# Mutational analysis of a minibinder against a fungal Post-SET domain-containing protein

A site built from small side chains, prolines and a few aromatic rings poses a problem of fit: a binder must cover uneven nonpolar surface while leaving backbone polar groups with hydrogen-bonding partners. The target here, a fungal Post-SET domain-containing protein, presented such a site, formed largely by loops.

Target sequence: MTSSAASNAAKPPPPPSAPTDPSVAKQTPQGAYPLSLNDLGDLVAYHAHPAGLSIRSLVSLPAGSTFAKITASTPATTKRWSTVQTSQNTHIELNSALLYMNHSCAPSLEIDVKSMEVKVARNRDLSKGDELSFFYPSTEWEFDNPFKCLCGSDNCLGEVKGAKFIPKDELKRWFVNEHILGLKSQE

Starting 68-residue minibinder: QNSFSDENYLTMQIELMEALAENLEEIIEEYKKQGLSDEEILERIKYIAEEQIGVTLEEFLEFVKEQQ

Folding the sequences together gives this model.
């Protein structure tokens, strides 16, 4: 068992038991991720684990500083493993290496969808070689496929189902986006 | 627009395949330690290649052979 939050517990939902959804193939009609000027090649290196693909930092940055801007995104019509929720009812495709950020209950990064920025988490510096991760409930209200987080931290959720299933007072322990706070207020 | 998007996509796929290939032996050994069968291991690698990189398992395995 890997105890790193980025390697084992932070991965996207488990793979479907079969390639199941014809809409997945149709959701990328152009078939390409843009690697233009928004290529993160100087910031991230790809890595592979038994749990899947991830990215690691090529840089060291202070807590709270900007890591990258989200500039290659496109609207998504349905949510999928590659999408990020940006409001109560909207999602984007990231269209860059950022989509390989895994979940962590003690994340290295925060996605701020209001500013469209990825920032180093406020409570830790980023070191070169660190796994790049974010707290998925900070953007995601509800997952179709919940998963177990094995990071072992004091604040670990254990099971990650989306912000819907985290009590409002407990959710305050993490950075979350405004649409998540709005949805919590409507419960 | 199509040719520009296709070139960028292929570049990203190559980098992802390089990362997977570089770590492949360690990943397989870890799956074996977890008790996965050869068939289950192949399905895990197939999932990474097809769902996360966007290449077929056969394309990935050919890539690995070329890297020797």
């Amino acid at each position: 068992m890997t105890s790193s939050a980025a390697s084992n517990a932070a991965k996207p939902p488990p793979p479907p038991s079969a390639p199941t959804d014809p809409s997945v193939a149709k959701q990328t009609p152009q078939g390409a991720y843009p690697l233009s000027l928004n290529d993160l090649g100087d910031l991230v290196a790809y890595h592979a684990h038994p749990a899947g693909l991830s990215i690691r930092s090529l840089v060291s940055l202070p807590a709270g500083s900007t890591f990258a801007k989200i500039t290659a995104s496109t609207p998504a019509t349905t949510k999928r493993w590659s999408t990020v929720q940006t409001s109560q009812n909207t999602h984007i495709e990231l269209n860059s290496a950022l989509l390989y950020m895994n979940h962590s209950c003690a994340p290295s990064l925060e996605i701020d969808v209001k500013s469209m920025e990825v920032k180093v988490a406020r409570n830790r510096d980023l070191s070169k070689g660190d796994e790049l991760s974010f707290f998925y409930p900070s953007t995601e209200w509800e997952f179709d496929n919940p998963f177990k987080c094995l990071c072992g931290s004091d604040n670990c959720l254990g099971e990650v189902k989306g912000a819907k299933f985290i009590p409002k007072d407990e959710l305050k322990r993490w950075f979350v986006n405004e649409h998540i706070l709005g949805l919590k207020s409507q419960e | 627009q199509n040719s520009f998007s296709d070139e960028n996509y292929l570049t990203m796929q190559i980098e992802l395949m390089e990362a997977l290939a570089e770590n492949l032996e360690e990943i397989i050994e870890e799956y074996k330690k977890q008790g996965l069968s050869d068939e289950e291991i192949l399905e895990r690698i197939k999932y990474i290649a097809e769902e996360q990189i966007g290449v077929t398992l056969e394309e990935f395995l050919e890539f690995v052979k070329e890297q020797q």

All structures and effects on binding were computed from predicted interfaces, and none was measured. Each mutant was compared with the current lead, initially the starting design. Residues belong to the binder unless identified as the target's.

## 1. Ile27Thr

Ile27, in helix 1, lay against target Ala48, His49 and Pro50. Replacing it with threonine severely hurt predicted binding, and no reliable pose emerged. The smaller, more polar side chain probably covered this patch poorly. The starting design was retained.

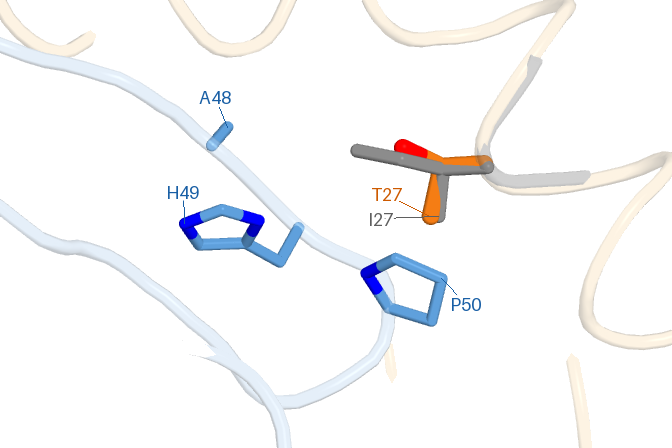
Ile27Thr is overlaid on the earlier pose, with the old side chain gray, the new one orange, and target Ala48, His49 and Pro50 blue. These views use one predicted model apiece and draw its polar contacts as dashes; the discussion ignores those that don't recur across predictions.

## 2. Leu16His + Gln52Asp

Leu16, in helix 1, contacted target Tyr46, Leu53 and Tyr100. Gln52, in helix 2, touched target Leu53 and hydrogen-bonded to its backbone, while its own backbone bonded to target Tyr100. The pair's computed effect was strongly unfavorable, leaving no dependable pose. Burying polar groups may have been costly, but neither mutation was isolated.

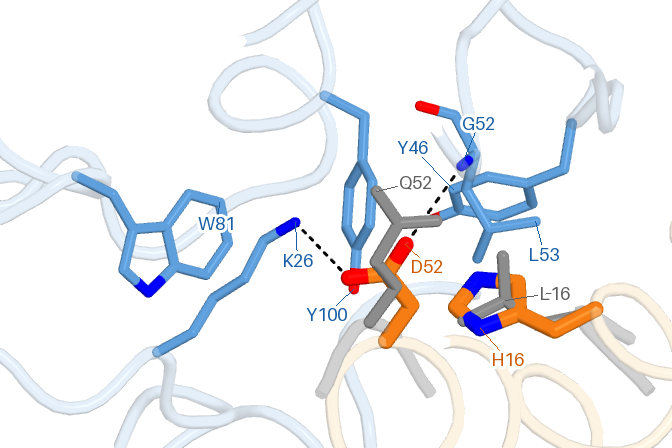
Leu16His + Gln52Asp is shown with target Tyr46, Leu53, Trp81 and Tyr100.

## 3. Gln52Ala

Alanine removed the amide that bonded to the backbone of target Leu53. This appeared detrimental to modelled binding. In a shifted pose, Ala52 only grazed that leucine and Ile53 lost contact with it, suggesting that position 52 needed more reach.

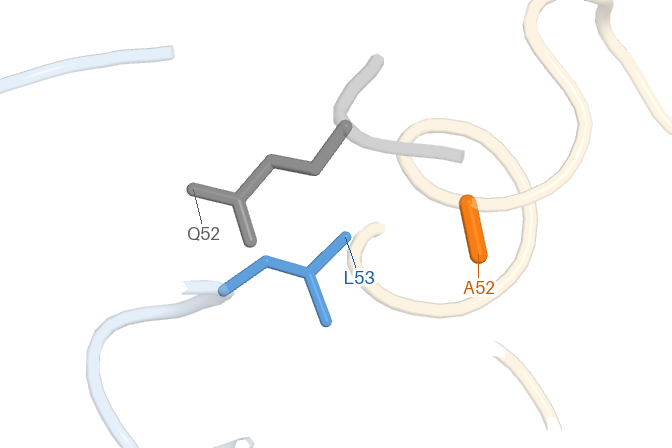
Gln52Ala is shown beside target Leu53, with the old binder overlaid on the new pose.

## 4. Ser5Trp

Ser5 occupied a loop and made no persistent target contact. With tryptophan there, the interaction was predicted to be essentially unaffected. The binder shifted and Trp5 reached target Ala32, but this contact apparently added little, and the mutation was not kept.

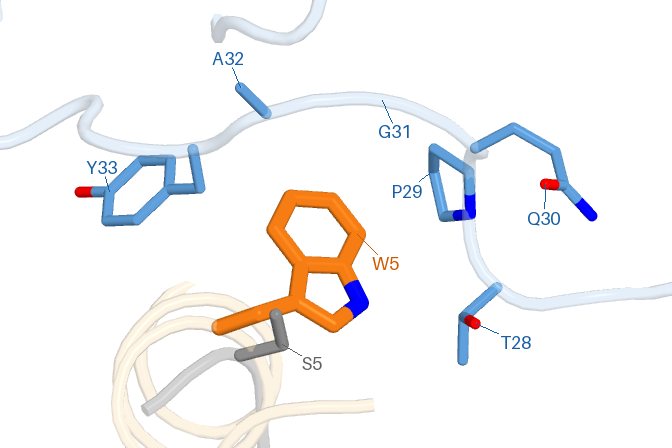
Ser5Trp is shown near target residues Thr28 to Tyr33.

## 5. Leu16Ile + Leu20Arg

Leu16 sat among target Tyr46, Leu53 and Tyr100, while Leu20, one turn along, met target Ala48. Introducing isoleucine and arginine greatly weakened predicted binding, and the binder could not be placed reliably. Either branching near the backbone at position 16 or charge at position 20 could have been responsible.

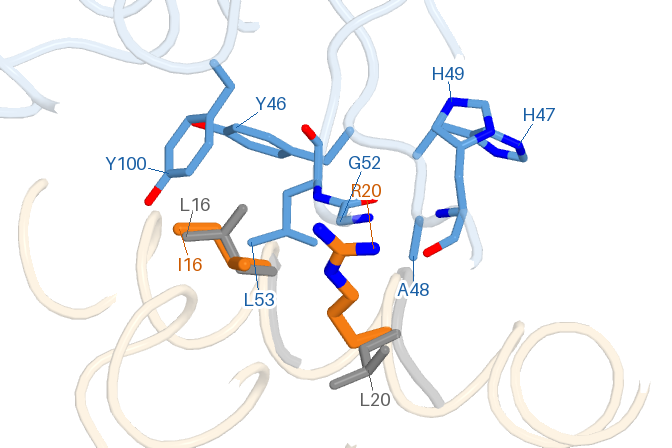
Leu16Ile + Leu20Arg is overlaid on the earlier pose near target Tyr46, Ala48, Leu53 and Tyr100.

## 6. Leu16Ala

This mutation cut the side chain touching target Tyr46, Leu53 and Tyr100 to a methyl group. Its computed effect was favorable, and the mutant became the current lead.

Ala16 retained target Tyr46 and Leu53 as the pose moved. Met12 exchanged target Tyr100 for Ser96, while Ile48 and Gln52 stopped packing against target Leu53. The contacts alone did not explain the gain, although a small, helix-favoring residue may have let helix 1 settle more comfortably.

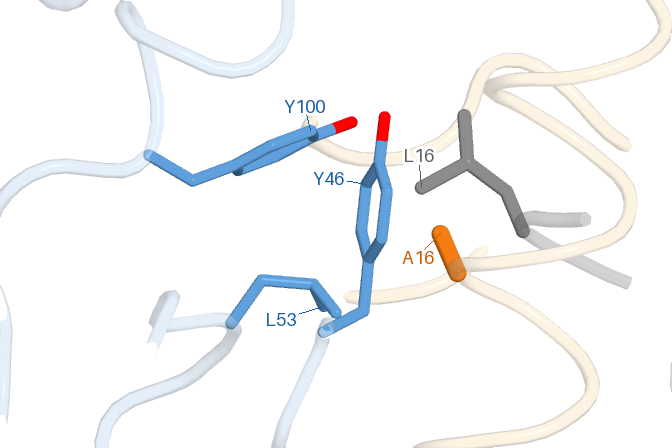
Leu16Ala is shown among target Tyr46, Leu53 and Tyr100.

## 7. Met12Val

Met12, in helix 1, now rested on target Ser96. Valine appeared detrimental to predicted binding. Val12 touched target Ser96 and Tyr100, and the shifted pose gained contacts including a hydrogen bond from Glu15 to target Tyr46. However, Ala19 left target Tyr46 and His47, and Gln52 lost its backbone bond to target Tyr100. These losses may have outweighed the gains.

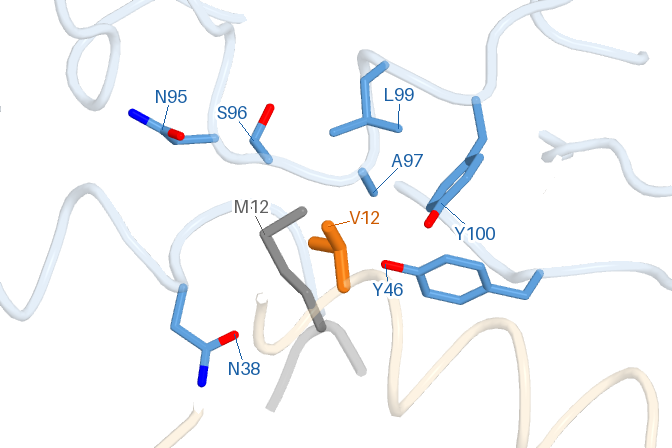
Met12Val is shown with target Tyr46, Ser96 and Tyr100.

## 8. Ala16Tyr

Tyrosine replaced the alanine facing target Tyr46 and Leu53. The modelled interaction was strongly disfavored, with no credible pose. Together with alanine's advantage over leucine, this suggested that room at position 16 was limited.

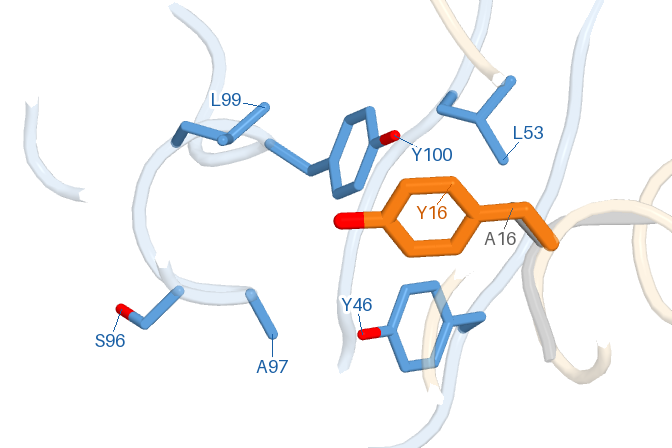
Ala16Tyr is overlaid on the earlier pose near target Tyr46, Leu53 and Tyr100.

## 9. Met12Ile + Ile27Thr

Met12 contacted target Ser96, and Ile27 covered target Ala48 to Pro50. Changing both sharply reduced predicted binding and left the pose uncertain. Ile27Thr had been damaging alone and probably sufficed here, so little could be inferred about Ile12.

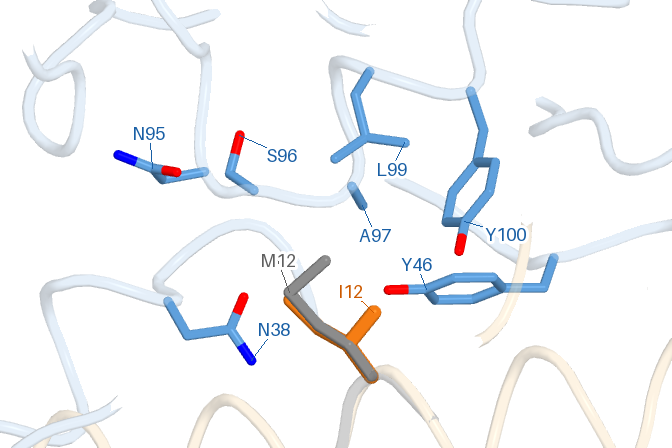
Met12Ile is overlaid on the earlier pose near target Ser96, Ala97, Leu99 and Tyr100.

## 10. Leu10Ser

Leu10, in the loop before helix 1, had no lasting target contact. The computed effect of serine was favorable, and it joined Ala16 in the current lead. Ser10 met target Leu35 in an adjusted pose. A small polar residue may have suited the approach to the helix better than a leucine without a target partner.

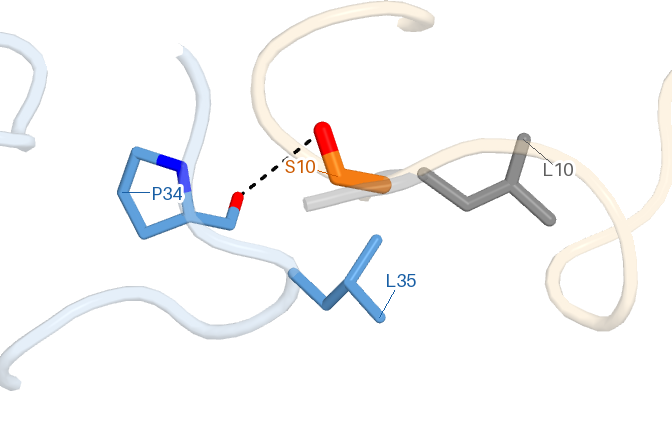
Leu10Ser is shown beside target Pro34 and Leu35, with the old binder overlaid on the new pose.

## 11. Ile48Ser + Ile53Met

In helix 2, Ile48 lay on target Gly52 and Ile53 on target Leu53. Their joint replacement appeared highly detrimental to modelled binding. The pose moved, Ser48 made no stable contact, and target Leu53 touched Met53 and Gln52 but lost Ala16. Reduced nonpolar bulk at position 48 was a plausible cause, though inseparable from the methionine's effect.

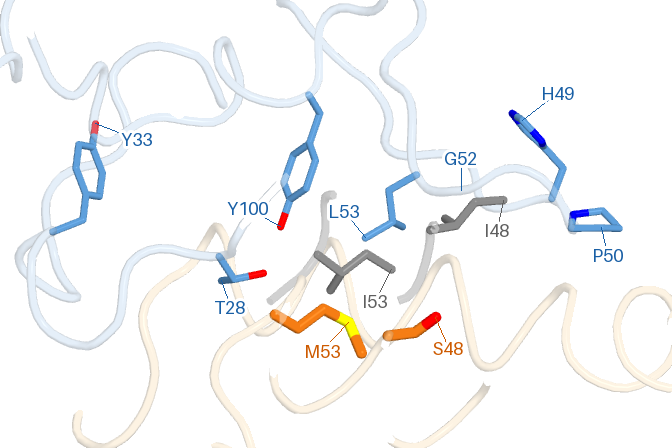
Ile48Ser + Ile53Met is shown with target Pro50, Gly52 and Leu53.

## 12. Met12Val + Gln52Leu

In the current lead, Met12 touched target Leu37, Ser96, Ala97 and Leu99. Gln52 rested on target Trp81 and hydrogen-bonded to target Leu53 and Tyr100. With valine and leucine, the interaction was predicted to be favored, and both were carried forward.

Leu52 gave up the side-chain hydrogen bond but contacted target Leu53 and Trp81, keeping its backbone bond to target Tyr100. Val12 met target Ser96 and Tyr100. As the pose shifted, Ala16 traded target Tyr46 for Tyr100, and Ser10 left target Leu35. Nonpolar packing by leucine may have helped, since valine alone had been unfavorable. That comparison preceded Leu10Ser, however, so the credit belonged to the pair.

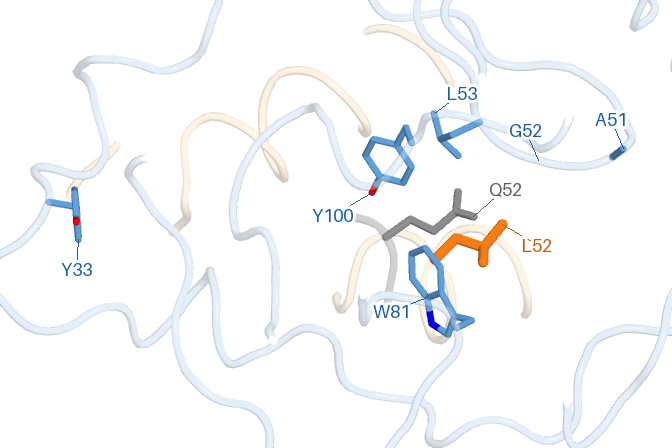
Gln52Leu is shown with target Leu53, Trp81 and Tyr100.

## 13. Glu51Asp + Leu52Asp

The backbone of Glu51, in helix 2, bonded to target Trp81, while Leu52 lay against target Leu53 and Trp81. Two aspartates hurt predicted binding. In the altered pose, Asp51 scarcely reached target Trp81. Asp52 formed a salt bridge with target Lys11 and hydrogen bonds with target Leu53 and Tyr100, which apparently could not repay the lost packing and backbone bond.

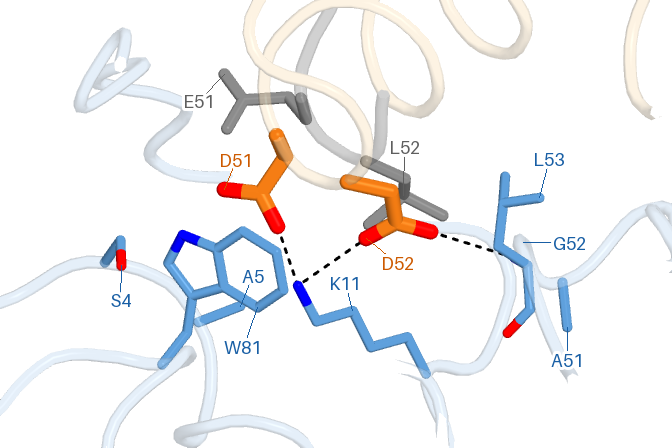
Glu51Asp + Leu52Asp is shown with target Lys11, Leu53 and Trp81.

## 14. Thr11Arg + Ile27Ala

Thr11, in helix 1, touched target Asp39, and Ile27 spanned target Ala48 to Pro50. The computed effect of this pair was strongly unfavorable. As the binder moved, Arg11 formed a salt bridge with target Asp39 and Arg44 bonded to the backbone of target Pro50, but Ala27 had no steady partner and Ala16 left target Leu53. The earlier Ile27Thr result made position 27 the likelier cause.

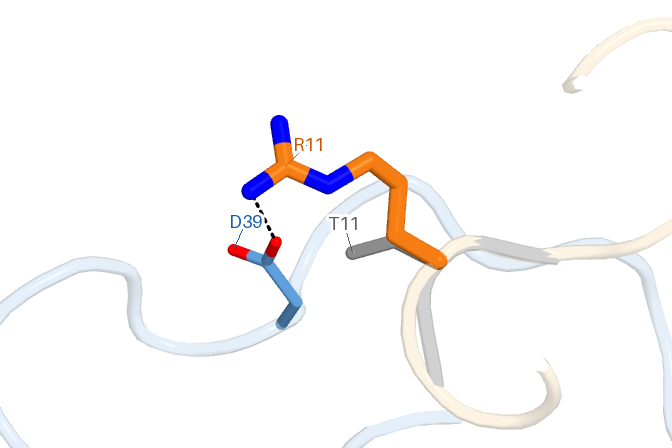
Thr11Arg is shown beside target Asp39, with the old binder overlaid on the new pose.

## 15. Tyr9Glu + Ile27Lys

The loop residue Tyr9 only brushed target Lys26, whereas Ile27 lay across target Ala48 to Pro50. Introducing both charges appeared very damaging to predicted binding, and no trustworthy pose resulted. Lysine probably suited the largely nonpolar patch poorly, although Glu9 may have contributed.

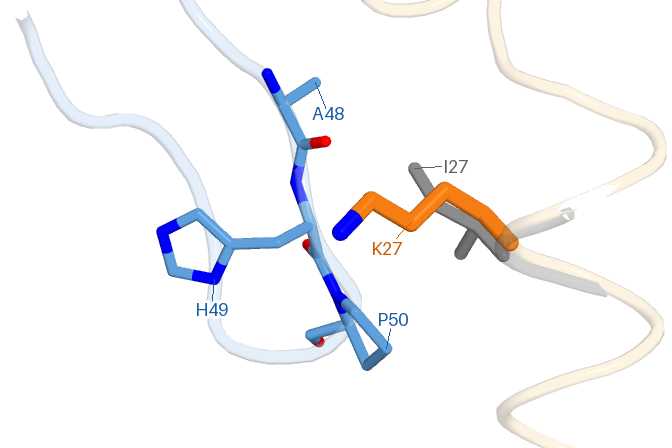
Ile27Lys is overlaid on the earlier pose beside target Ala48, His49 and Pro50.

## 16. Leu20Phe

Leu20 contacted target Ala48. With phenylalanine, the modelled interaction was about the same, and the current lead was retained. Phe20 met the same alanine despite a shift in pose, suggesting that either nonpolar side chain could cover it.

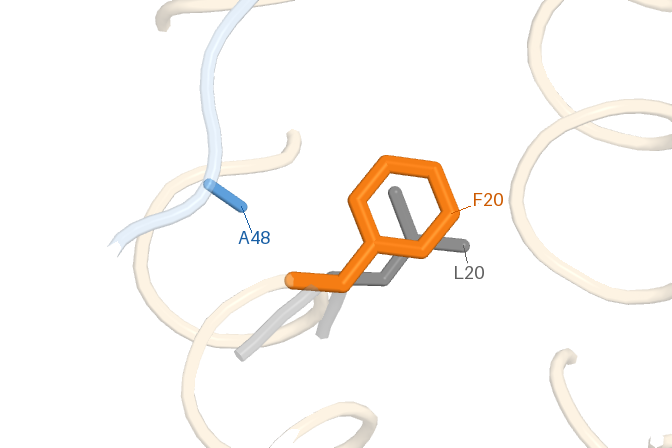
Leu20Phe is shown beside target Ala48.

## The resulting design and the preferences of the site

The best design was mutant 12, carrying Leu10Ser + Met12Val + Leu16Ala + Gln52Leu. Its predicted binding was far better than that of the starting design, and its interface was modelled with confidence.

Final sequence: QNSFSDENYSTVQIEAMEALAENLEEIIEEYKKQGLSDEEILERIKYIAEELIGVTLEEFLEFVKEQQ

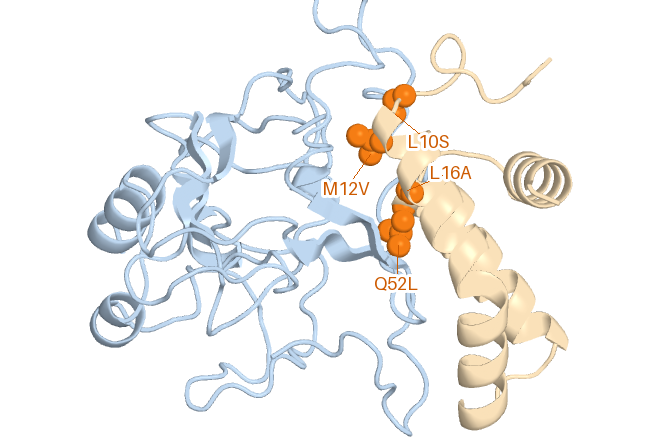
The final complex is shown with the target pale blue, the binder pale orange and the mutated side chains as orange spheres.

The predictions favored a largely nonpolar face spread over two helices. On helix 1, they preferred a small alanine at position 16, against target Leu53 and Tyr100, and isoleucine at position 27, across target Ala48 to Pro50. Position 20 accepted leucine or phenylalanine, and serine was preferred to leucine at loop position 10. On helix 2, they favored retaining Ile48 and Ile53 together against target Gly52 and Leu53. Leucine at position 52, touching target Leu53 and Trp81, was favored in combination with Val12.

The predictions argued against bulk at position 16, alanine at position 52, and small or polar residues at position 27. Mutants that placed charges at nonpolar contacts also fared worse, even when a new salt bridge formed.